Shaping a nanobody against a MerR family regulator

Our target is a MerR family transcriptional regulator from the Terrabacteria group, possibly just one domain of the protein. The binder is a nanobody of 124 residues, which at the start has no reliably predicted way of sitting on the target. Every structure and binding verdict here comes from calculation, and none from experiment.

Target sequence: MGLFNKGEDVPRYVISVAARLVGTTPHKLRAYERAGLISPARTEGNIRLYSDRDIQRLRRINALTQRGVNLAGVKLILEMEEKRGGR

Starting nanobody: EVQLVESGGGLVQPGGSLRLSCAASGRTFSSLTKGWYRQAPGKGRELVAGIRGIFGDTGYADSVKGRFTISRDNAKNTLYLQMNSLRPEDTAVYYCAFEEQPRGGLAESGIDYWGQGTLVTVSS

This is the structural model for those sequences.
Amino acid sequence: MGLFNKGEDVPRYVISVAARLVGTTPHKLRAYERAGLISPARTEGNIRLYSDRDIQRLRRINALTQRGVNLAGVKLILEMEEKRGGR
Amino acid sequence: EVQLVESGGGLVQPGGSLRLSCAASGRTFSSLTKGWYRQAPGKGRELVAGIRGIFGDTGYADSVKGRFTISRDNAKNTLYLQMNSLRPEDTAVYYCAFEEQPRGGLAESGIDYWGQGTLVTVSS
């Protein structure tokens, strides 16, 4: 849990709740993680916990995939946005 | 084949500033979580700053918050630590630390690549 566990980064939601909040499935959330697009916190029991900031980011990722952008393209888009001071 | 090389350490007076660099080679790390650890003589390594994942949000240990700034230049595959208002207790060997897997926490056991370290000495 470390440096990223305060405010909007507080781990709160298990994967099933996170998927519901994002409007997608747990399978897609795991795929986004495998692609390096999201890094949820883990409990000592290795259970994923998503923060409010994670939900916000997942909604954005999910919206891009629903428009037909594959995960490599999503990664490129987000990297380009970081270069421009991305939010 | 992945190599991390730190630079920028040295001797500085209290209140001074240094900028550390960590150049990565062998692959691109822009979407991966990166950070800086430090280790004072005879002590364990402690995490001082991190920049997380593809979104690049930053986090700091309470002891350095407001004084240190982590940043990265994805085009140069380089991680930076700007250290301002340095104090004698900041004296340590500083290591850059990169995750290969998208874990995001910078836990010591989850770090896949370590730099060689660069010594920062803060002394009058």

Numbering runs sequentially along each chain, without an antibody scheme. Mutations are always in the nanobody, whose three variable loops are CDR1, CDR2 and CDR3. Each mutant is compared with the parent sequence, meaning the best design so far.

What happens with Ser30→Ala/Gly56→Asp/Asp57→Tyr/Gly104→Arg, which reaches all three loops? The mutant is predicted to bind more weakly, so the parent sequence stays. Replacing two glycines may restrict the loops, and the charges are rearranged too, but neither design has a dependable pose from which to read a cause.

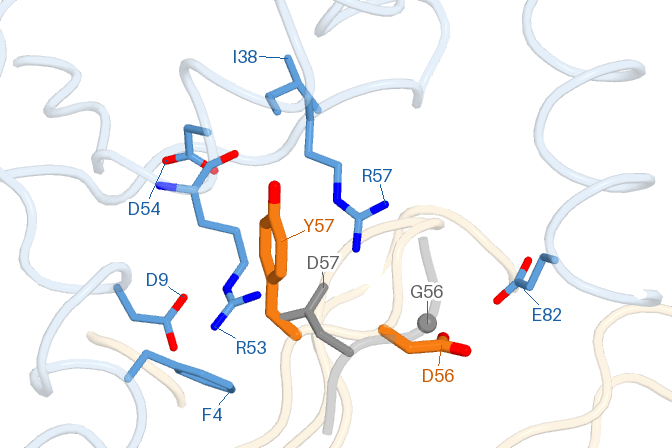
Asp57→Tyr and Gly56→Asp near target Asp9, Arg53, Asp54 and Arg57, with old side chains gray, new ones orange and target residues blue. Here and below, any dashes link polar atoms that lie close in one sampled model; the text counts only contacts that most of the models share.

What does Pro102→Ser do on its own in CDR3? Predicted binding is about the same, and the mutation is not kept. Serine frees the backbone from proline's ring and adds a hydroxyl, yet the nanobody's placement remains uncertain.

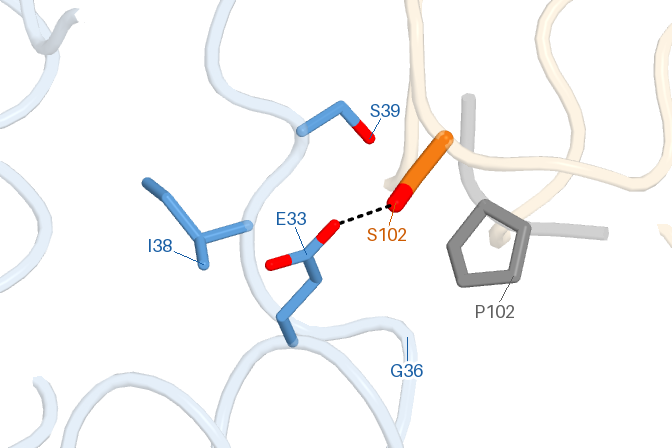
Pro102→Ser with target Glu33, Gly36, Ile38 and Ser39.

How does CDR2 take Asp57→Met/Gly59→Gln? The pair is predicted to impair binding and is dropped. It removes a negative charge and puts a side chain where there was none, though no trustworthy contacts tell us which matters.

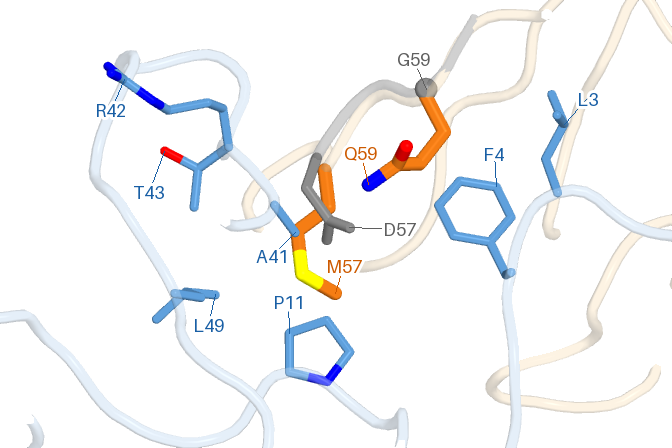
Asp57→Met and Gly59→Gln with target Leu3, Phe4, Arg42 and Leu49, the old binder laid onto the new pose.

What about Ser31→Gln/Gly50→Phe/Ile54→Leu/Gly59→His, across CDR1 and CDR2? This mutant, too, is predicted to bind more weakly. Two glycines become rings, which need room, but with the pose unresolved, crowding is only a guess.

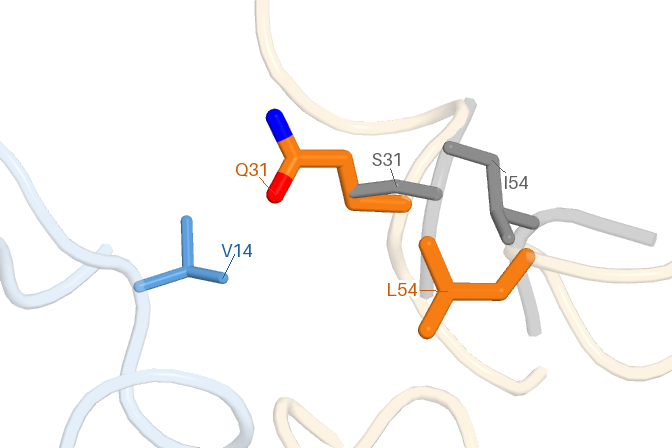
Ile54→Leu and Ser31→Gln with target Val14, the old binder laid onto the new pose.

And if we try Ser30→His/Ser31→His/Arg52→Met/Ile54→Val? Weaker binding is predicted. CDR1 grows bulkier while CDR2 loses a positive charge and a methyl group. Again there is no settled interface to explain the result.

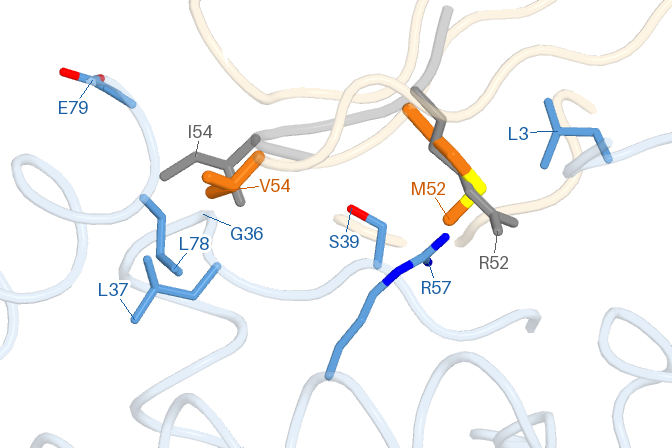
Ile54→Val and Arg52→Met with target Leu3, Leu37, Arg57 and Leu78.

Where does Ser30→Asn/Ser31→Leu/Ile51→Trp/Pro102→Ser take us? It is predicted to impair binding, with the pose still undetermined. Pro102→Ser was neutral alone, so suspicion falls on the other three mutations or on the combination.

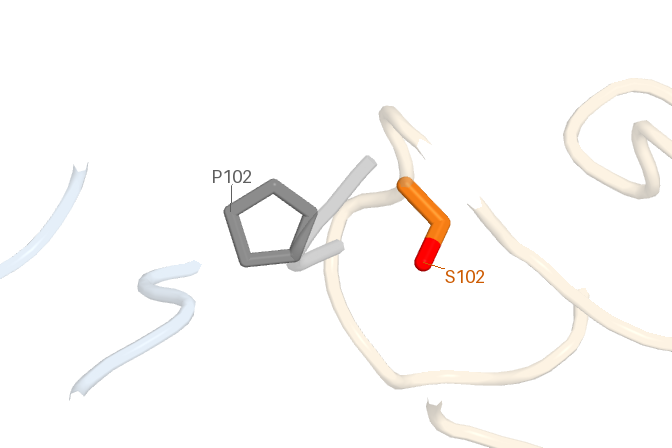
Pro102→Ser, the old binder laid onto the new pose, with no target residue close enough to draw.

What if Asp57→Phe is the only mutation? The nanobody is predicted to bind more weakly. This time we can assign the loss to one position: a hydrophobic ring serves less well than the small acid, although no reliable contacts show why.

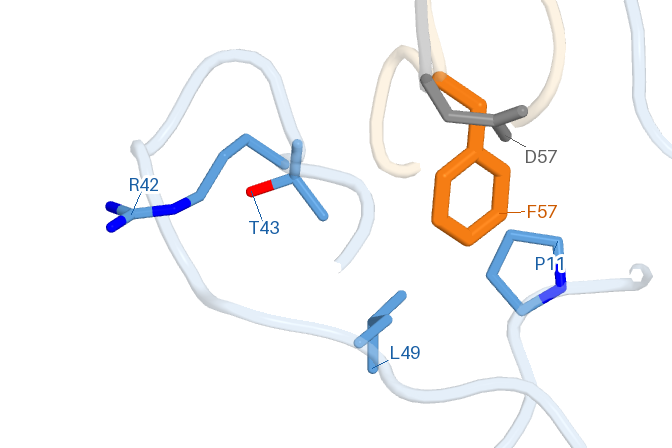
Asp57→Phe with target Pro11, Arg42, Thr43 and Leu49, the old binder laid onto the new pose.

How do the two aromatics of Ile51→Phe/Asp57→Trp fare in CDR2? They are predicted to impair binding, and no clear pose emerges. Every mutant so far that gives up the binder's Asp57 has lost ground, which suggests that the acid is useful. The starting design remains the parent sequence.

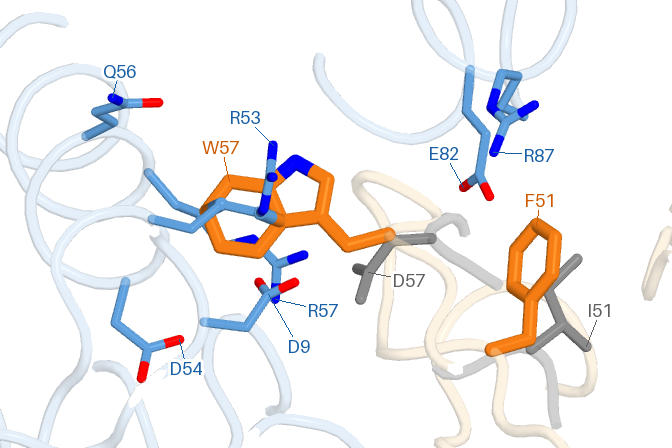
Asp57→Trp and Ile51→Phe with target Asp9, Arg53, Arg57 and Glu82.

What comes of Ser31→Thr, one added methyl group in CDR1? The mutant is predicted to bind more tightly and becomes the parent sequence. We now have a credible pose, in which Thr31 rests against target Gly36 and Lys75. Glycine leaves its backbone exposed and lysine has a long hydrocarbon stem, so both plausibly welcome a little more nonpolar surface.

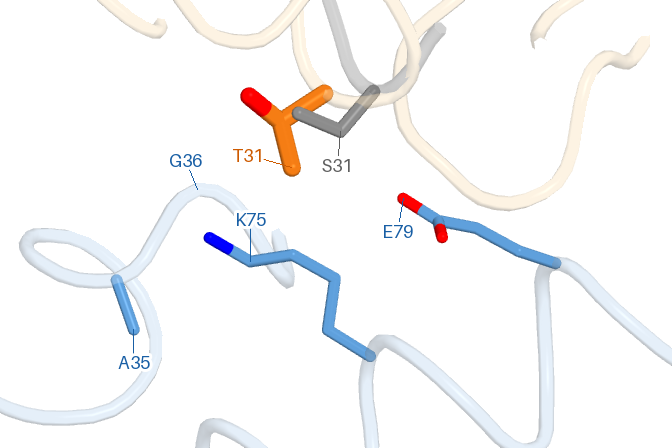
Ser31→Thr with target Ala35, Gly36, Lys75 and Glu79.

What does Ile54→Tyr do in CDR2? It is predicted to impair binding and is set aside. The binder's Ile54 nestles against target Leu37 and Leu78, whereas the tyrosine mutant has no convincing pose. That hydrophobic patch probably suits a compact aliphatic side chain better than a long ring tipped with a hydroxyl.

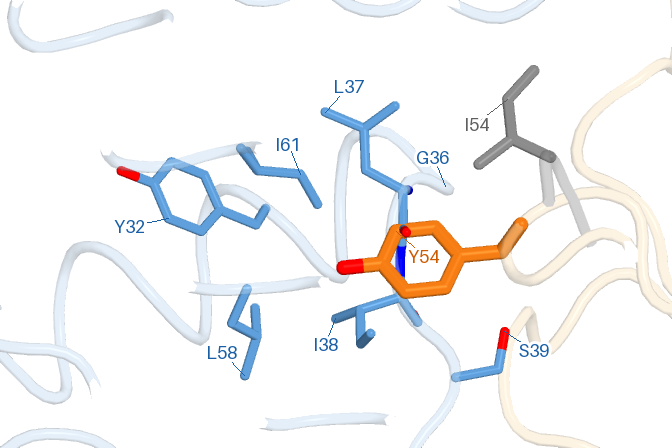
Ile54→Tyr with target Tyr32, Leu37 and Ile61, the mutant laid onto the earlier design's pose.

What should we expect from Ile54→Val/Pro102→Thr/Gly105→Ser/Leu106→Gln? This mutant is predicted to bind much more weakly, and its placement becomes uncertain. Valine shortens the side chain that meets target Leu37 and Leu78, while threonine replaces a proline lying against target Glu33 and Ser39. The binder's Gly105 only grazes target Met1, and its Leu106 has no lasting contact. Lost packing is a reasonable explanation, but altered CDR3 shape could contribute.

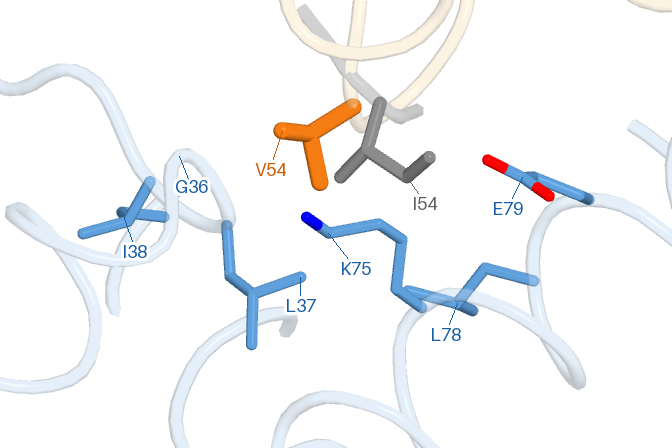
Ile54→Val with target Leu37, Lys75 and Leu78, the mutant laid onto the earlier design's pose.

What about Asp57→Glu/Arg103→His, in CDR2 and CDR3? Binding is predicted to weaken, and the pose is no longer dependable. In the parent sequence, Asp57 forms a salt bridge with target Arg57 while lying near the like charge of target Asp9. Glutamate keeps the charge but reaches farther, which might upset that balance. Histidine, meanwhile, largely removes the charge of the binder's Arg103, which just brushes target Ser39 and Pro40. Either mutation could be responsible.

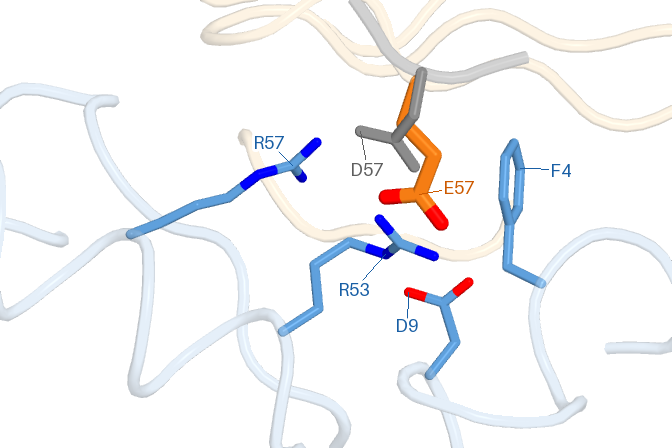
Asp57→Glu with target Phe4, Asp9, Arg53 and Arg57, the mutant laid onto the earlier design's pose.

How does Thr31→Leu/Thr58→Lys, in CDR1 and CDR2, compare? The pair is predicted to improve binding, and both mutations are carried forward. Leu31 keeps threonine's contacts with target Gly36 and Lys75 and may cover them more fully. The binder's Thr58 scarcely reaches target Phe4, and its replacement lies near target Arg87, a like-charge pairing that hardly explains a gain. Leucine is the more plausible contributor, but it is not tested alone, and it appeared earlier in an unfavorable combination.

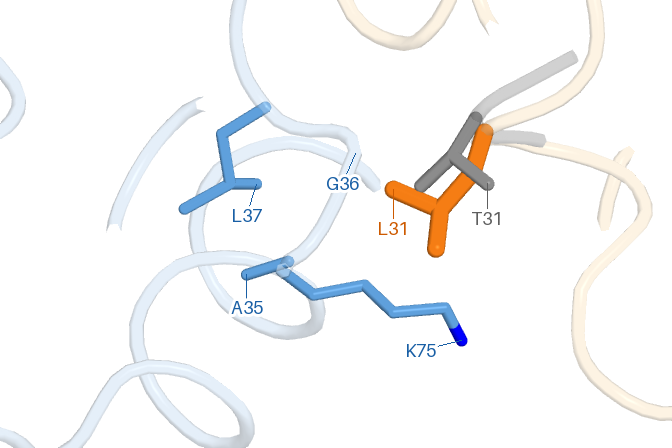
Thr31→Leu with target Ala35, Gly36, Leu37 and Lys75.

What follows from Arg27→Lys/Leu31→Val/Arg52→Tyr/Lys58→Arg? Much weaker binding is predicted, with no reliable pose. The binder's Arg27 hydrogen-bonds to target Lys75 through the backbone, an interaction lysine could in principle keep. Valine shortens the contact at position 31, and arginine at 58 retains the charge that lay near target Arg87. The sharpest chemical change is at the binder's Arg52, which leans on target Phe4 and forms a salt bridge with target Asp9, despite nearby target Arg53 and Arg57. Tyrosine cannot make that bridge, a possible reason for the loss.

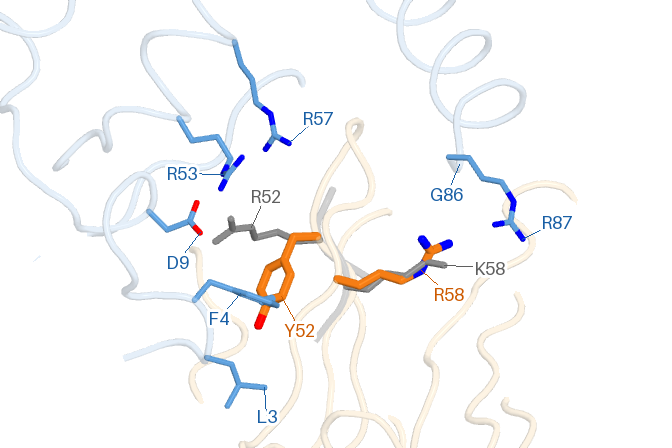
Arg52→Tyr and Lys58→Arg with target Phe4, Asp9, Arg53, Arg57 and Arg87.

Suppose the same positions become Arg27→Asp/Leu31→His/Arg52→Tyr/Lys58→Phe? This is predicted to impair binding severely, again leaving the pose undefined. Position 27 reverses its charge, a polar ring replaces the leucine against target Gly36 and Lys75, and any repulsion between position 58 and target Arg87 is removed. Both mutants at these positions give up the binder's Arg52 and Leu31, so both residues look worth keeping, though we cannot separate their effects.

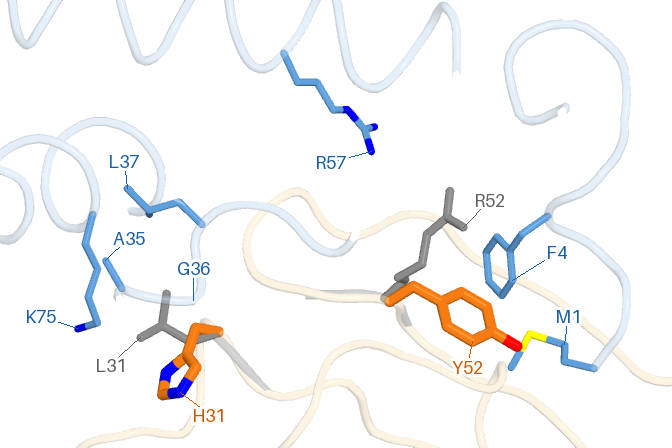
Arg52→Tyr and Leu31→His with target Phe4, Gly36, Arg57 and Lys75, the mutant laid onto the earlier design's pose.

What does Gly50→Ser/Phe55→Ile/Asp57→Glu/Lys58→Gly do to CDR2? The mutant is predicted to bind far more weakly and has no stable placement. The binder's Phe55 lies against target Arg57, Ile61 and Leu78, a surface that isoleucine may be too small to span. Glutamate again alters the reach of the acid paired with target Arg57. The binder's Gly50 makes no consistent contact and its Lys58 only neighbors target Arg87, but moving a glycine from one position to the other could reshape the loop.

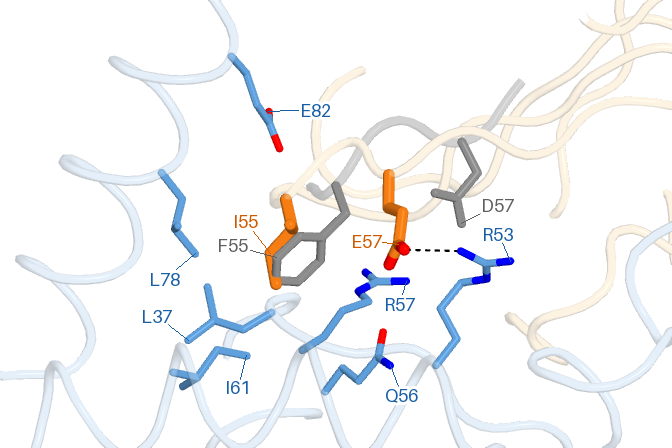
Phe55→Ile and Asp57→Glu with target Leu37, Arg57, Ile61 and Leu78.

And what of Gln101→Pro/Pro102→Ser/Ala107→Arg/Ile111→Val, all in CDR3? Tighter binding is predicted, and all four join the parent sequence. Where Gln101 had no regular partner, Pro101 sits against target Gly36. Ser102 preserves the backbone hydrogen bond that proline made with target Ser39, and positions 107 and 111 make no persistent contact before or after. Notice the binder's unmutated Arg103: it gains a salt bridge with target Asp9, a hydrogen bond to the backbone of target Ser39 and packing against target Pro40. Shifting the proline by one place may aim this arginine better, although no single mutation can take the credit.

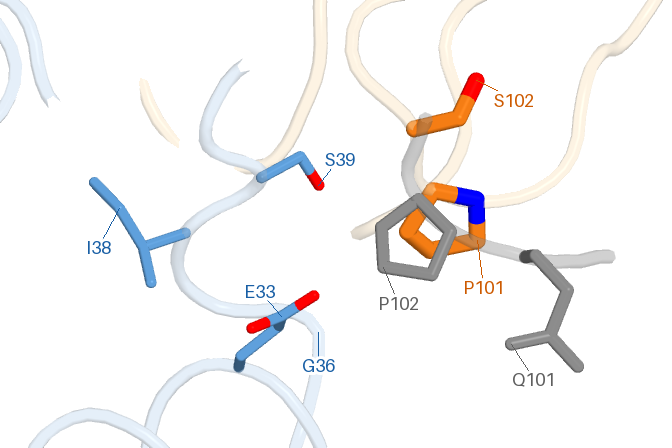
Pro102→Ser and Gln101→Pro with target Glu33, Gly36, Ile38 and Ser39.

What does Ser30→Thr, another added methyl group in CDR1, bring? It is predicted to impair binding greatly, and the parent sequence stands. The binder's Ser30 sits against target Glu79 and hydrogen-bonds to it, but with threonine no trustworthy pose remains. The hydroxyl is still there, so the branch probably crowds the site or turns the hydroxyl away. The same substitution helped at position 31, which shows how local these preferences are.

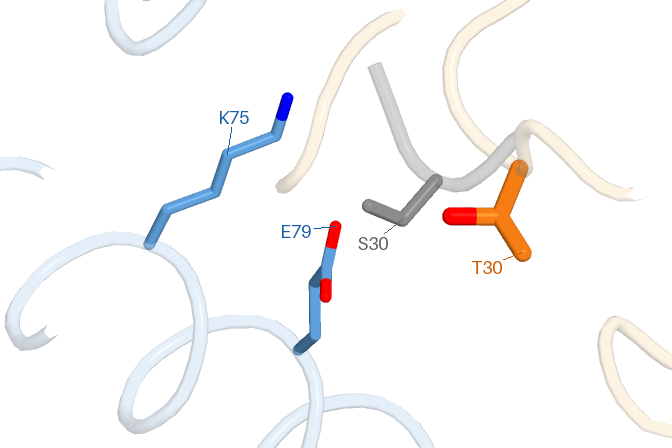
Ser30→Thr with target Lys75 and Glu79.

The best design overall therefore differs from the start by Ser31→Leu/Thr58→Lys/Gln101→Pro/Pro102→Ser/Ala107→Arg/Ile111→Val. It is predicted to bind much more tightly than the starting nanobody, with moderate confidence in the modelled interface.

Final nanobody: EVQLVESGGGLVQPGGSLRLSCAASGRTFSLLTKGWYRQAPGKGRELVAGIRGIFGDKGYADSVKGRFTISRDNAKNTLYLQMNSLRPEDTAVYYCAFEEPSRGGLRESGVDYWGQGTLVTVSS

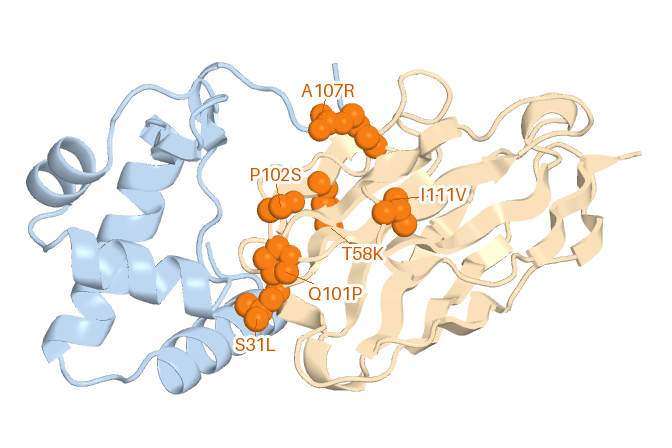
The whole final complex, with the target pale blue, the binder pale orange and side chains that differ from the start as orange spheres.

So what does this target want from a binder? The predictions favor a hydrophobic center in CDR2, with aliphatic Ile54 on target Leu37 and Leu78, and aromatic Phe55 on target Arg57, Ile61 and Leu78. In CDR1 they favor a small, unbranched hydroxyl at position 30 for target Glu79 and nonpolar surface at 31 for target Gly36 and Lys75, beside the backbone hydrogen bond from Arg27.

Around that center, the predictions favor matched charges. The binder's Arg52 pairs with target Asp9, its Asp57 with target Arg57, and its Arg103 with target Asp9 and Asp54. In CDR3, Pro101 and Ser102 follow the target loop at Gly36 and Ser39, while Arg103 also lies on target Pro40 and Ala41. The framework contributes too, with Leu47 on target Leu3 and Arg72 bridging to target Glu82.

The clearest things to avoid, each tested alone, are threonine at binder position 30, tyrosine at 54 and phenylalanine at 57. With less certainty, since these mutations came in groups, the predictions also discourage replacing the binder's Arg52, Phe55 or Arg103, or lengthening its Asp57 to glutamate.